The target is the membrane-bound lysozyme inhibitor of C-type lysozyme from Yersinia enterocolitica serotype O:8 / biotype 1B.

Target sequence: CSLVQPKNETLHYQCGGTKLTVMQDNKQDKVSLVLDGKQLTLPQVRAASGAKYSDNHYTFWSKGNTAFVERDEKVIINDCRLLTTPNDSILQGEDR

Starting binder sequence: MSFMAKEVLDLAEYGSYFSMSELIRRLRRYARRFRAKGSSLYIRIGKAIDKFIIALKSNDALAERNAYRALKKLLQQA

The two are predicted to dock like this:
């Protein structure tokens, strides 16, 4: 078919040994996260730099290709790096 | 919380209204002003502002969050 309707953009992060999937809704300035099988929707809030989304319990804060997740003022997922493709050949490199 | 502390907190929370260079310039002025007060608390605030500036210049969201929290904690005591 020749027509594809716009959808939320899906971003994949590698956070140390954990992966994080973030659905970005550019029209409503929100992100959705899947944590422990639960889907969270976080509206954008202000920050000095980067893009910060929070619902008073969870915060997703990204800056360039980095991000982290916070719950109740405690970092629960850190060291997230944005994956530019589903199969990033750089991450499959031999230099580990 | 003192007037200067409130001004710095506002910059740290709402600084996206300024260019990065203007935000940093304003933060550096406050860091010098806090240090000039001479108490151990105010010297620590000045140093925390400097660390926040380093985090602002980075592409590390966690560094900015950590620097912001450390700065806010000290500012709430001023």
């Amino acid at each position: 078919c020749s027509l594809v309707q716009p959808k939320n953009e899906t971003l994949h992060y590698q956070c140390g040994g954990t992966k994080l999937t973030v659905m970005q809704d550019n029209k409503q300035d929100k992100v959705s996260l899947v944590l422990d099988g639960k889907q969270l929707t976080l509206p954008q809030v202000r920050a000095a730099s980067g893009a910060k989304y929070s619902d008073n319990h969870y915060t997703f804060w990204s800056k360039g290709n980095t991000a982290f997740v916070e719950r109740d003022e405690k970092v629960i997922i850190n060291d997230c790096r944005l994956l530019t493709t589903p199969n990033d050949s750089i991450l499959q490199g031999e230099d580990r | 919380m003192s007037f200067m502390a409130k001004e710095v907190l506002d910059l740290a929370e709402y600084g996206s209204y300024f260019s990065m260079s203007e935000l940093i310039r304003r933060l550096r002025r406050y860091a010098r002003r806090f240090r000039a007060k001479g108490s151990s608390l105010y010297i620590r605030i000045g140093k925390a502002i400097d660390k926040f500036i380093i985090a602002l210049k980075s592409n590390d969201a966690l560094a900015e969050r950590n620097a912001y929290r450390a700065l806010k904690k000290l500012l709430q005591q001023a």

Every structure and binding outcome here is a computed prediction, and none has been measured.

## Mutant 1: positions 60 and 62

Does giving the binder glutamate in place of Asp60 and asparagine in place of Leu62 improve or worsen binding? It greatly worsens predicted binding relative to the template, the best design so far, which here is the starting binder.

Asp60, in a loop, only grazes the target, while Leu62 in helix 4 rests against target Phe68. The mutant cannot be placed reliably on the target. Losing a hydrophobic partner for that ring is a plausible cause, but neither replacement is tested alone.

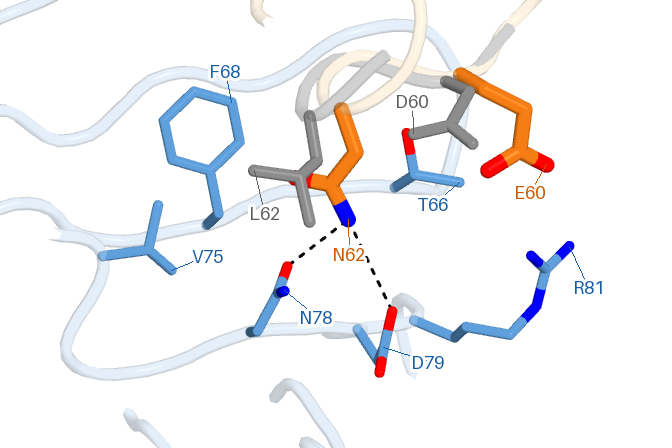
Asparagine in place of Leu62 and glutamate in place of Asp60, with old side chains gray, new ones orange and target residues, including Thr66, Phe68 and Val75, blue. Only one of the repeated predictions is pictured each time, with dashes for its possible hydrogen bonds; only those that persist from model to model count as bonds in the text.

## Mutant 2: positions 61 and 69

How is the favourability of binding affected by tryptophan in place of binder Ala61 and aspartate in place of Arg69? It is predicted to fall sharply.

In helix 4, Ala61 nestles among target Trp61, Ser62, Lys63 and Phe68, and binder Arg69 forms a salt bridge with target Glu73. No dependable complex emerges. Crowding by tryptophan, repulsion between two acids, or both could be responsible.

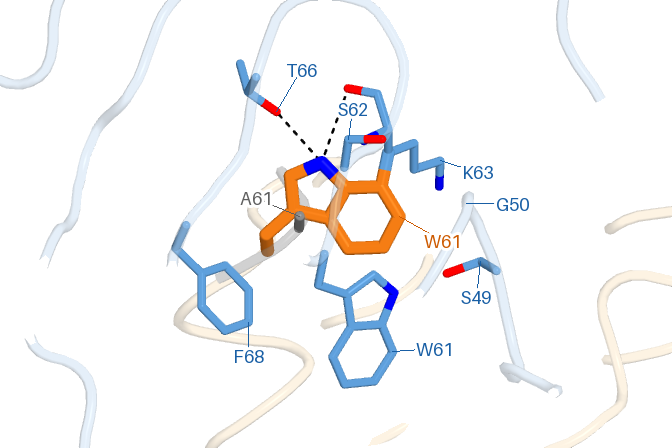
Tryptophan in place of binder Ala61, with target Trp61, Ser62, Lys63 and Phe68.

## Mutant 3: positions 59 and 61

True or false: a binder with glutamine in place of Asn59 and tyrosine in place of Ala61 binds about as well as the template? False; it is predicted to bind far worse.

Both original residues hydrogen-bond through their backbones to target Thr66. The mutant's placement is uncertain. A bulky ring at binder position 61 is again a suspect, although this pair cannot separate the two effects.

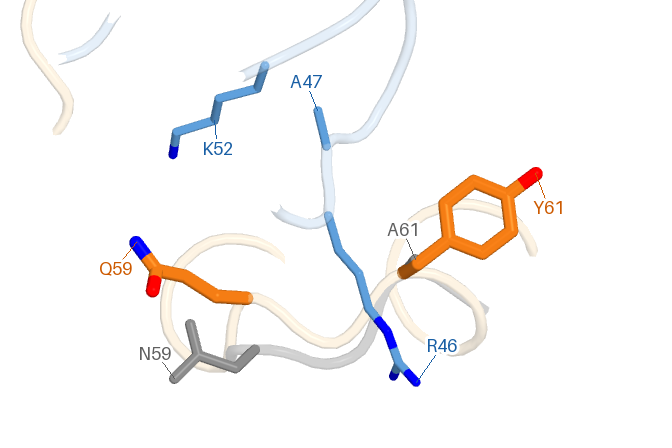
Tyrosine in place of Ala61 and glutamine in place of Asn59, with the old binder laid onto the new pose and target Arg46, Ala47 and Lys52 drawn.

## Mutant 4: positions 16 and 64

Do tryptophan in place of binder Ser16 and tyrosine in place of Glu64 leave the target held more firmly? No, much less firmly in the prediction.

Ser16, in a loop, hydrogen-bonds to the backbone of target Ala47. Binder Glu64, in helix 4, hydrogen-bonds to target Ser49 and pairs its charge with target Lys63. Tyrosine cannot make that salt bridge, which may help explain why no convincing bound arrangement appears.

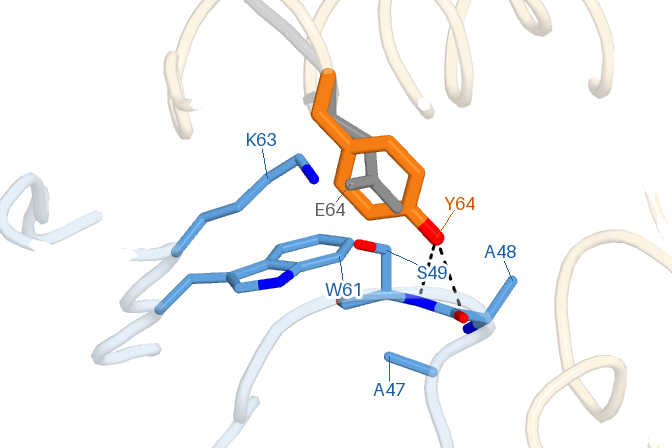
Tyrosine in place of binder Glu64, with target Ser49, Trp61 and Lys63.

## Mutant 5: position 61

Does aspartate in place of binder Ala61 cost us anything? Yes, a great deal of predicted binding is lost.

This replacement alone leaves the binder without a reliable position. Alanine's methyl group fits closely beside target Trp61 and Phe68, where a larger, charged group would probably be both cramped and deprived of water.

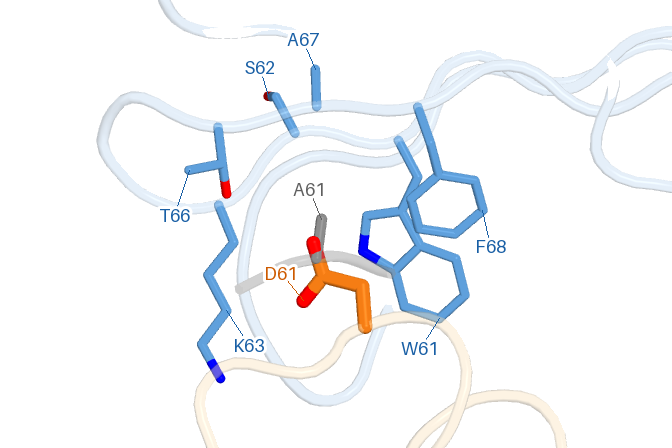
Aspartate in place of binder Ala61, with target Trp61, Lys63 and Phe68.

## Mutant 6: positions 16 and 59

Do tryptophan in place of binder Ser16 and glutamine in place of Asn59 improve or worsen binding? They worsen predicted binding.

Trp16 leans on target Arg46 and gives up serine's hydrogen bond to target Ala47, whose backbone now bonds to binder Gly15. Gln59 keeps the backbone bond to target Thr66 and adds a bond to target Gly64, but binder Leu56 loses its bond to target Lys63. The gains apparently fail to cover the losses. Still, a defined complex survives, which points toward Tyr61 and Tyr64 as the larger problems in mutants 3 and 4.

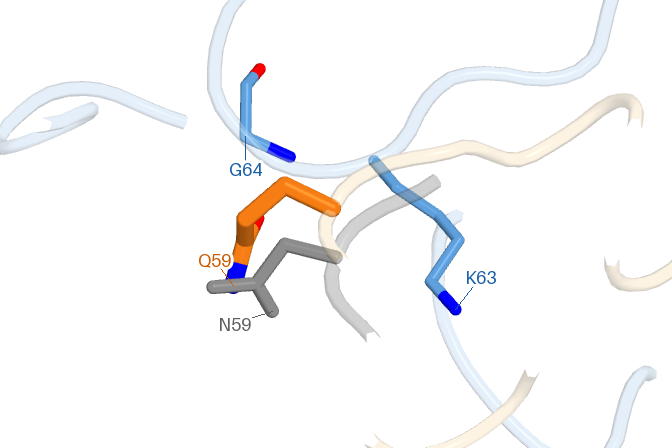
Glutamine in place of binder Asn59, with target Lys63 and Gly64.

## Mutant 7: position 61

What happens to the favourability of binding with only tyrosine in place of binder Ala61? It drops steeply in the calculation.

Alanine's snug fit gives way to an uncertain placement, even without the Gln59 of mutant 3. Aromatic and acidic replacements both fare badly here, so lack of room is the simplest shared explanation.

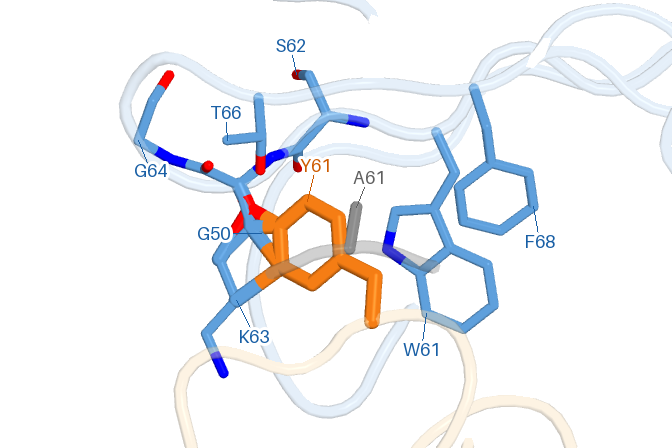
Tyrosine in place of binder Ala61, with target Trp61, Ser62, Lys63 and Phe68.

## Mutant 8: positions 17 and 59

True or false: alanine in place of binder Tyr17 and aspartate in place of Asn59 leave binding about the same? False; predicted binding is better, and this mutant becomes the template.

Alanine gives up the loop tyrosine's packing and hydrogen bond with target Arg46, while binder Asp59 retains the backbone bond to target Thr66. These contacts do not explain the gain, and neither replacement can take the credit from this comparison alone.

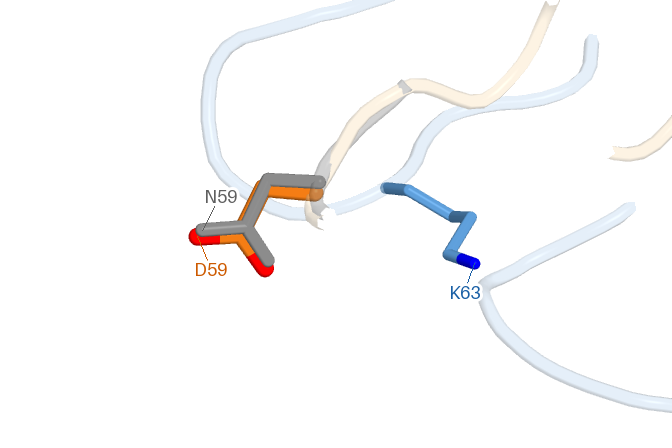
Aspartate in place of binder Asn59, with target Lys63.

## Mutant 9: positions 59 and 60

Is the target bound more firmly with asparagine in place of binder Asp59 and serine in place of Asp60? No, it is predicted to be bound less firmly.

Position 59 keeps its backbone bond, and position 60 still only brushes target Lys63 and Thr66. The loop sheds two negative charges, and binder Ala61 loses its backbone bond to target Thr66, but whether either change causes the decline is unclear.

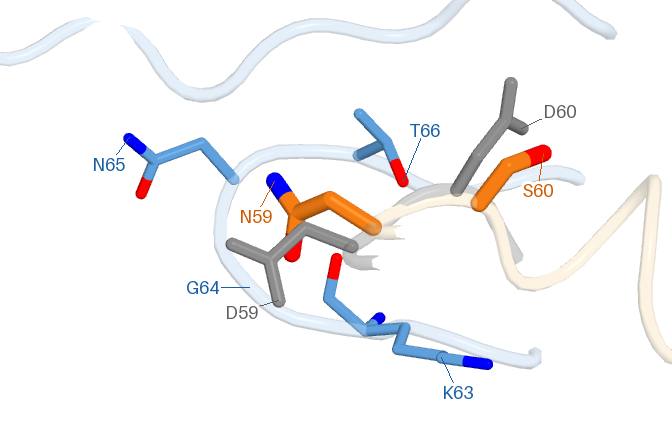
Asparagine in place of binder Asp59 and serine in place of Asp60, with target Lys63 through Thr66.

## Mutant 10: position 17

Is there a cost to restoring tyrosine in place of binder Ala17? Yes, predicted binding weakens.

Tyr17 lies against target Arg46, and binder Ser16 gains hydrogen bonding to that arginine. However, binder Tyr14 no longer packs against it, and binder Glu64 loses its packing with target Ser49. Alanine is preferred in this setting, perhaps because tyrosine disturbs neighbouring contacts.

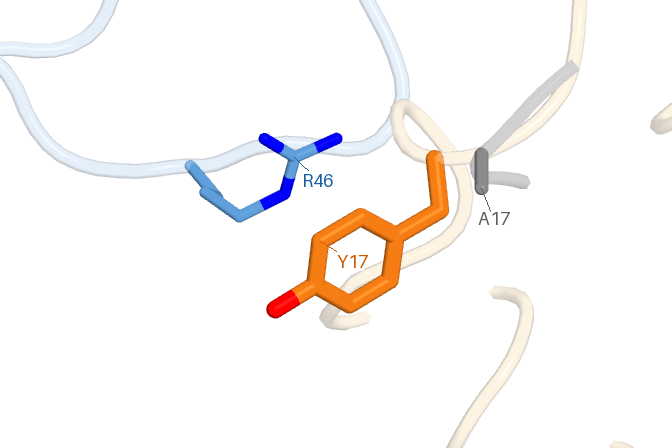
Tyrosine in place of binder Ala17, with target Arg46.

## Mutant 11: positions 17 and 60

Is binding improved or worsened by tyrosine in place of binder Ala17 together with serine in place of Asp60? It is predicted to worsen.

Tyr17 regains both packing and a hydrogen bond with target Arg46, and binder Ser60 stays at the fringe. Binder Glu64 gains a bond to the backbone of target Ala48, while binder Ala61 loses its bond to target Thr66. This mixed exchange offers no clear cause.

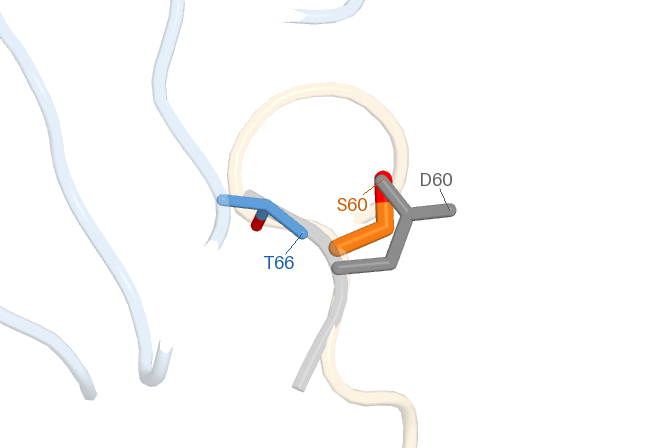
Serine in place of binder Asp60, with target Thr66.

## Mutant 12: positions 17 and 18

How does the favourability of binding respond to tyrosine in place of binder Ala17 and serine in place of Phe18? It rises in the prediction, and both replacements join Asp59 in the template.

Tyr17 again lies against target Arg46 and hydrogen-bonds to it. Neither residue at binder position 18 touches the target steadily, yet Ser18 is the only difference from mutant 10. A small polar neighbour may let the loop accommodate tyrosine more comfortably.

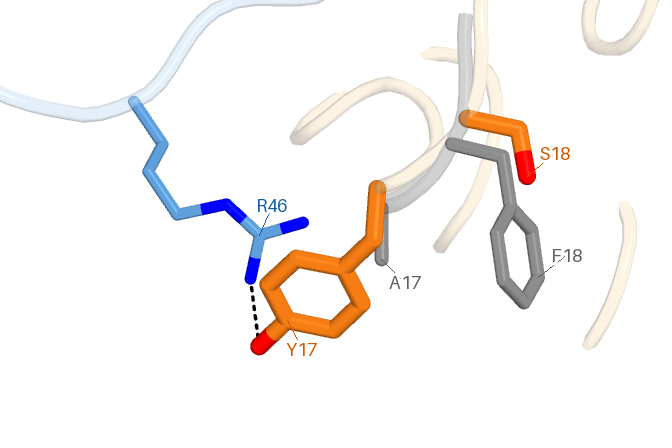
Tyrosine in place of binder Ala17 and serine in place of Phe18, with target Arg46.

## Mutant 13: position 59

True or false: the template and a binder with asparagine in place of Asp59 bind about equally? True, as predicted here, and the template keeps Asp59.

The bond to target Thr66 uses the binder's backbone, which may be why either side chain serves. Binder Glu64 loses its packing against target Lys63 at no evident cost.

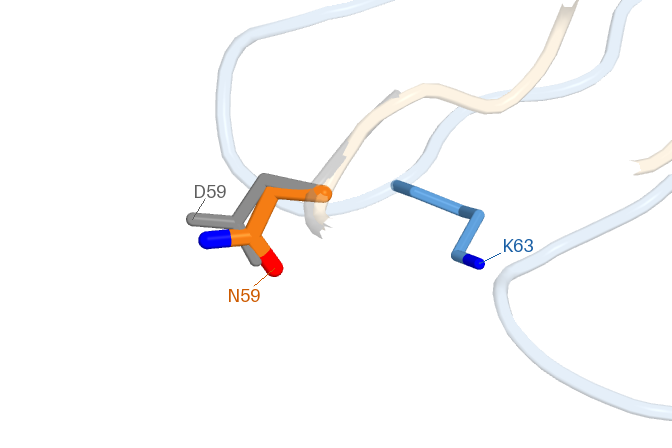
Asparagine in place of binder Asp59, with target Lys63.

## Mutant 14: positions 60 and 64

Would glutamine in place of binder Asp60 and serine in place of Glu64 hold the target more firmly? No, the modelled hold is far weaker.

No trustworthy complex results. Asp60 is peripheral, whereas Glu64 engages target Ser49, Trp61 and Lys63. Serine lacks glutamate's reach and charge, making it the likelier cause, although position 64 is never changed alone.

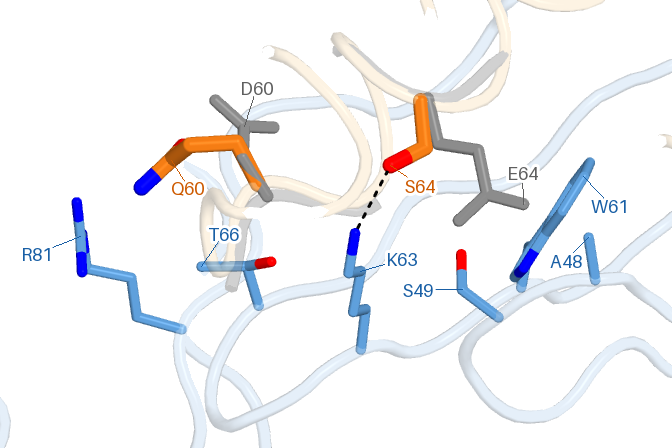
Serine in place of binder Glu64 and glutamine in place of Asp60, with target Ser49, Trp61, Lys63 and Thr66.

## Mutant 15: position 60

Does serine in place of binder Asp60, on its own, cost any binding? No, predicted binding improves, and Ser60 enters the template.

Like aspartate, serine only skims target Lys63 and Thr66, and binder Ala61 loses its contacts with both, so the contacts leave the gain unexplained. The same Thr66 bond disappears in mutants 9 and 11, so its loss need not be harmful.

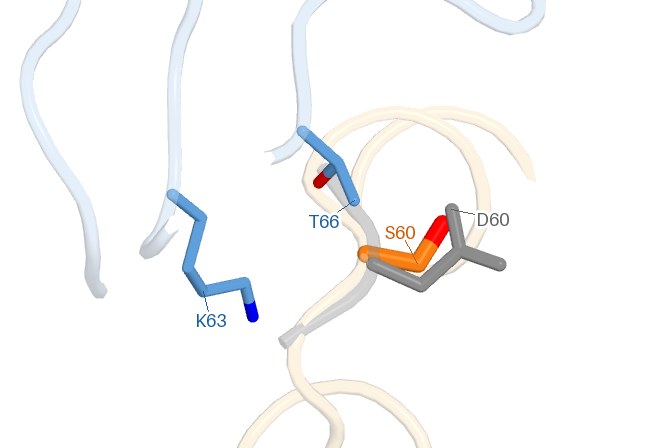
Serine in place of binder Asp60, with target Lys63 and Thr66.

## Mutant 16: position 12

Does isoleucine in place of binder Ala12 improve or worsen binding? It greatly worsens predicted binding.

Ala12, in helix 1, scarcely reaches target Ala48. In the mutant, the backbones of binder Ile12, Glu13 and Gly15 bond to target Arg46, while binder Tyr14 loses its packing and backbone bond there. Binder Ala61 also parts from target Ser62. The larger, branched side chain may shift how the binder sits.

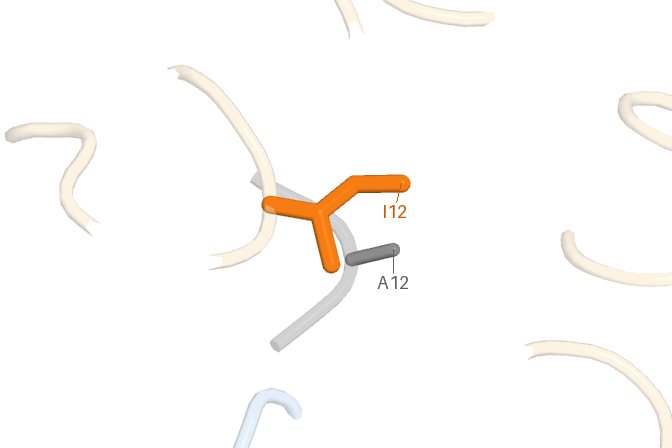
Isoleucine in place of binder Ala12, with no target residue near enough to be drawn.

## What the predictions favour

The best design is mutant 15, predicted to bind far better than the start, with a confidently modelled interface. It carries serine in place of Phe18, aspartate in place of Asn59 and serine in place of Asp60.

Final binder sequence: MSFMAKEVLDLAEYGSYSSMSELIRRLRRYARRFRAKGSSLYIRIGKAIDKFIIALKSDSALAERNAYRALKKLLQQA

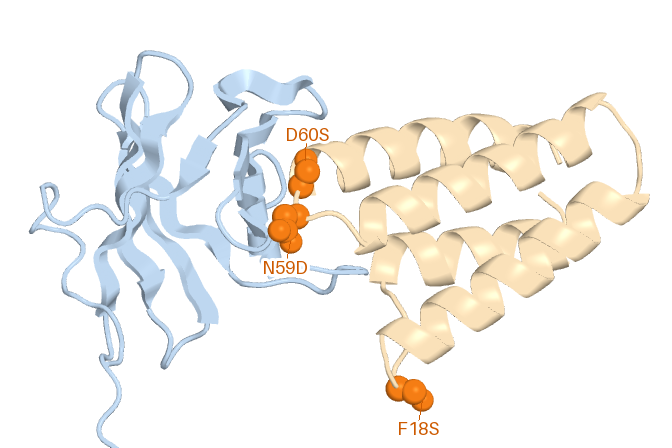
The whole final complex, with the target pale blue, the binder pale orange and side chains that differ from the start as orange spheres.

In the binder's helix 4, the predictions favour tiny Ala61 against target Trp61 and Phe68. Less directly, paired replacements support hydrophobic Leu62 beside target Phe68 and Val75, acidic Glu64 for target Ser49 and Lys63, and basic Arg69 for target Glu73. Binder Arg65, never varied, lies across the same aromatic patch and forms a salt bridge with target Glu70.

The backbones of binder residues 55, 56, 58 and 59 hydrogen-bond to target Lys63 or Thr66. Once the binder has Tyr17 and Ser18, position 59 accepts aspartate or asparagine beside Asp60, and serine is preferred at 60 beside Asp59. Target Arg46 is held by binder Tyr14 and Tyr17, with serine favoured over phenylalanine at 18.

The predictions argue against bulk or negative charge at binder position 61, isoleucine at 12 and, probably, removing the acid at 64.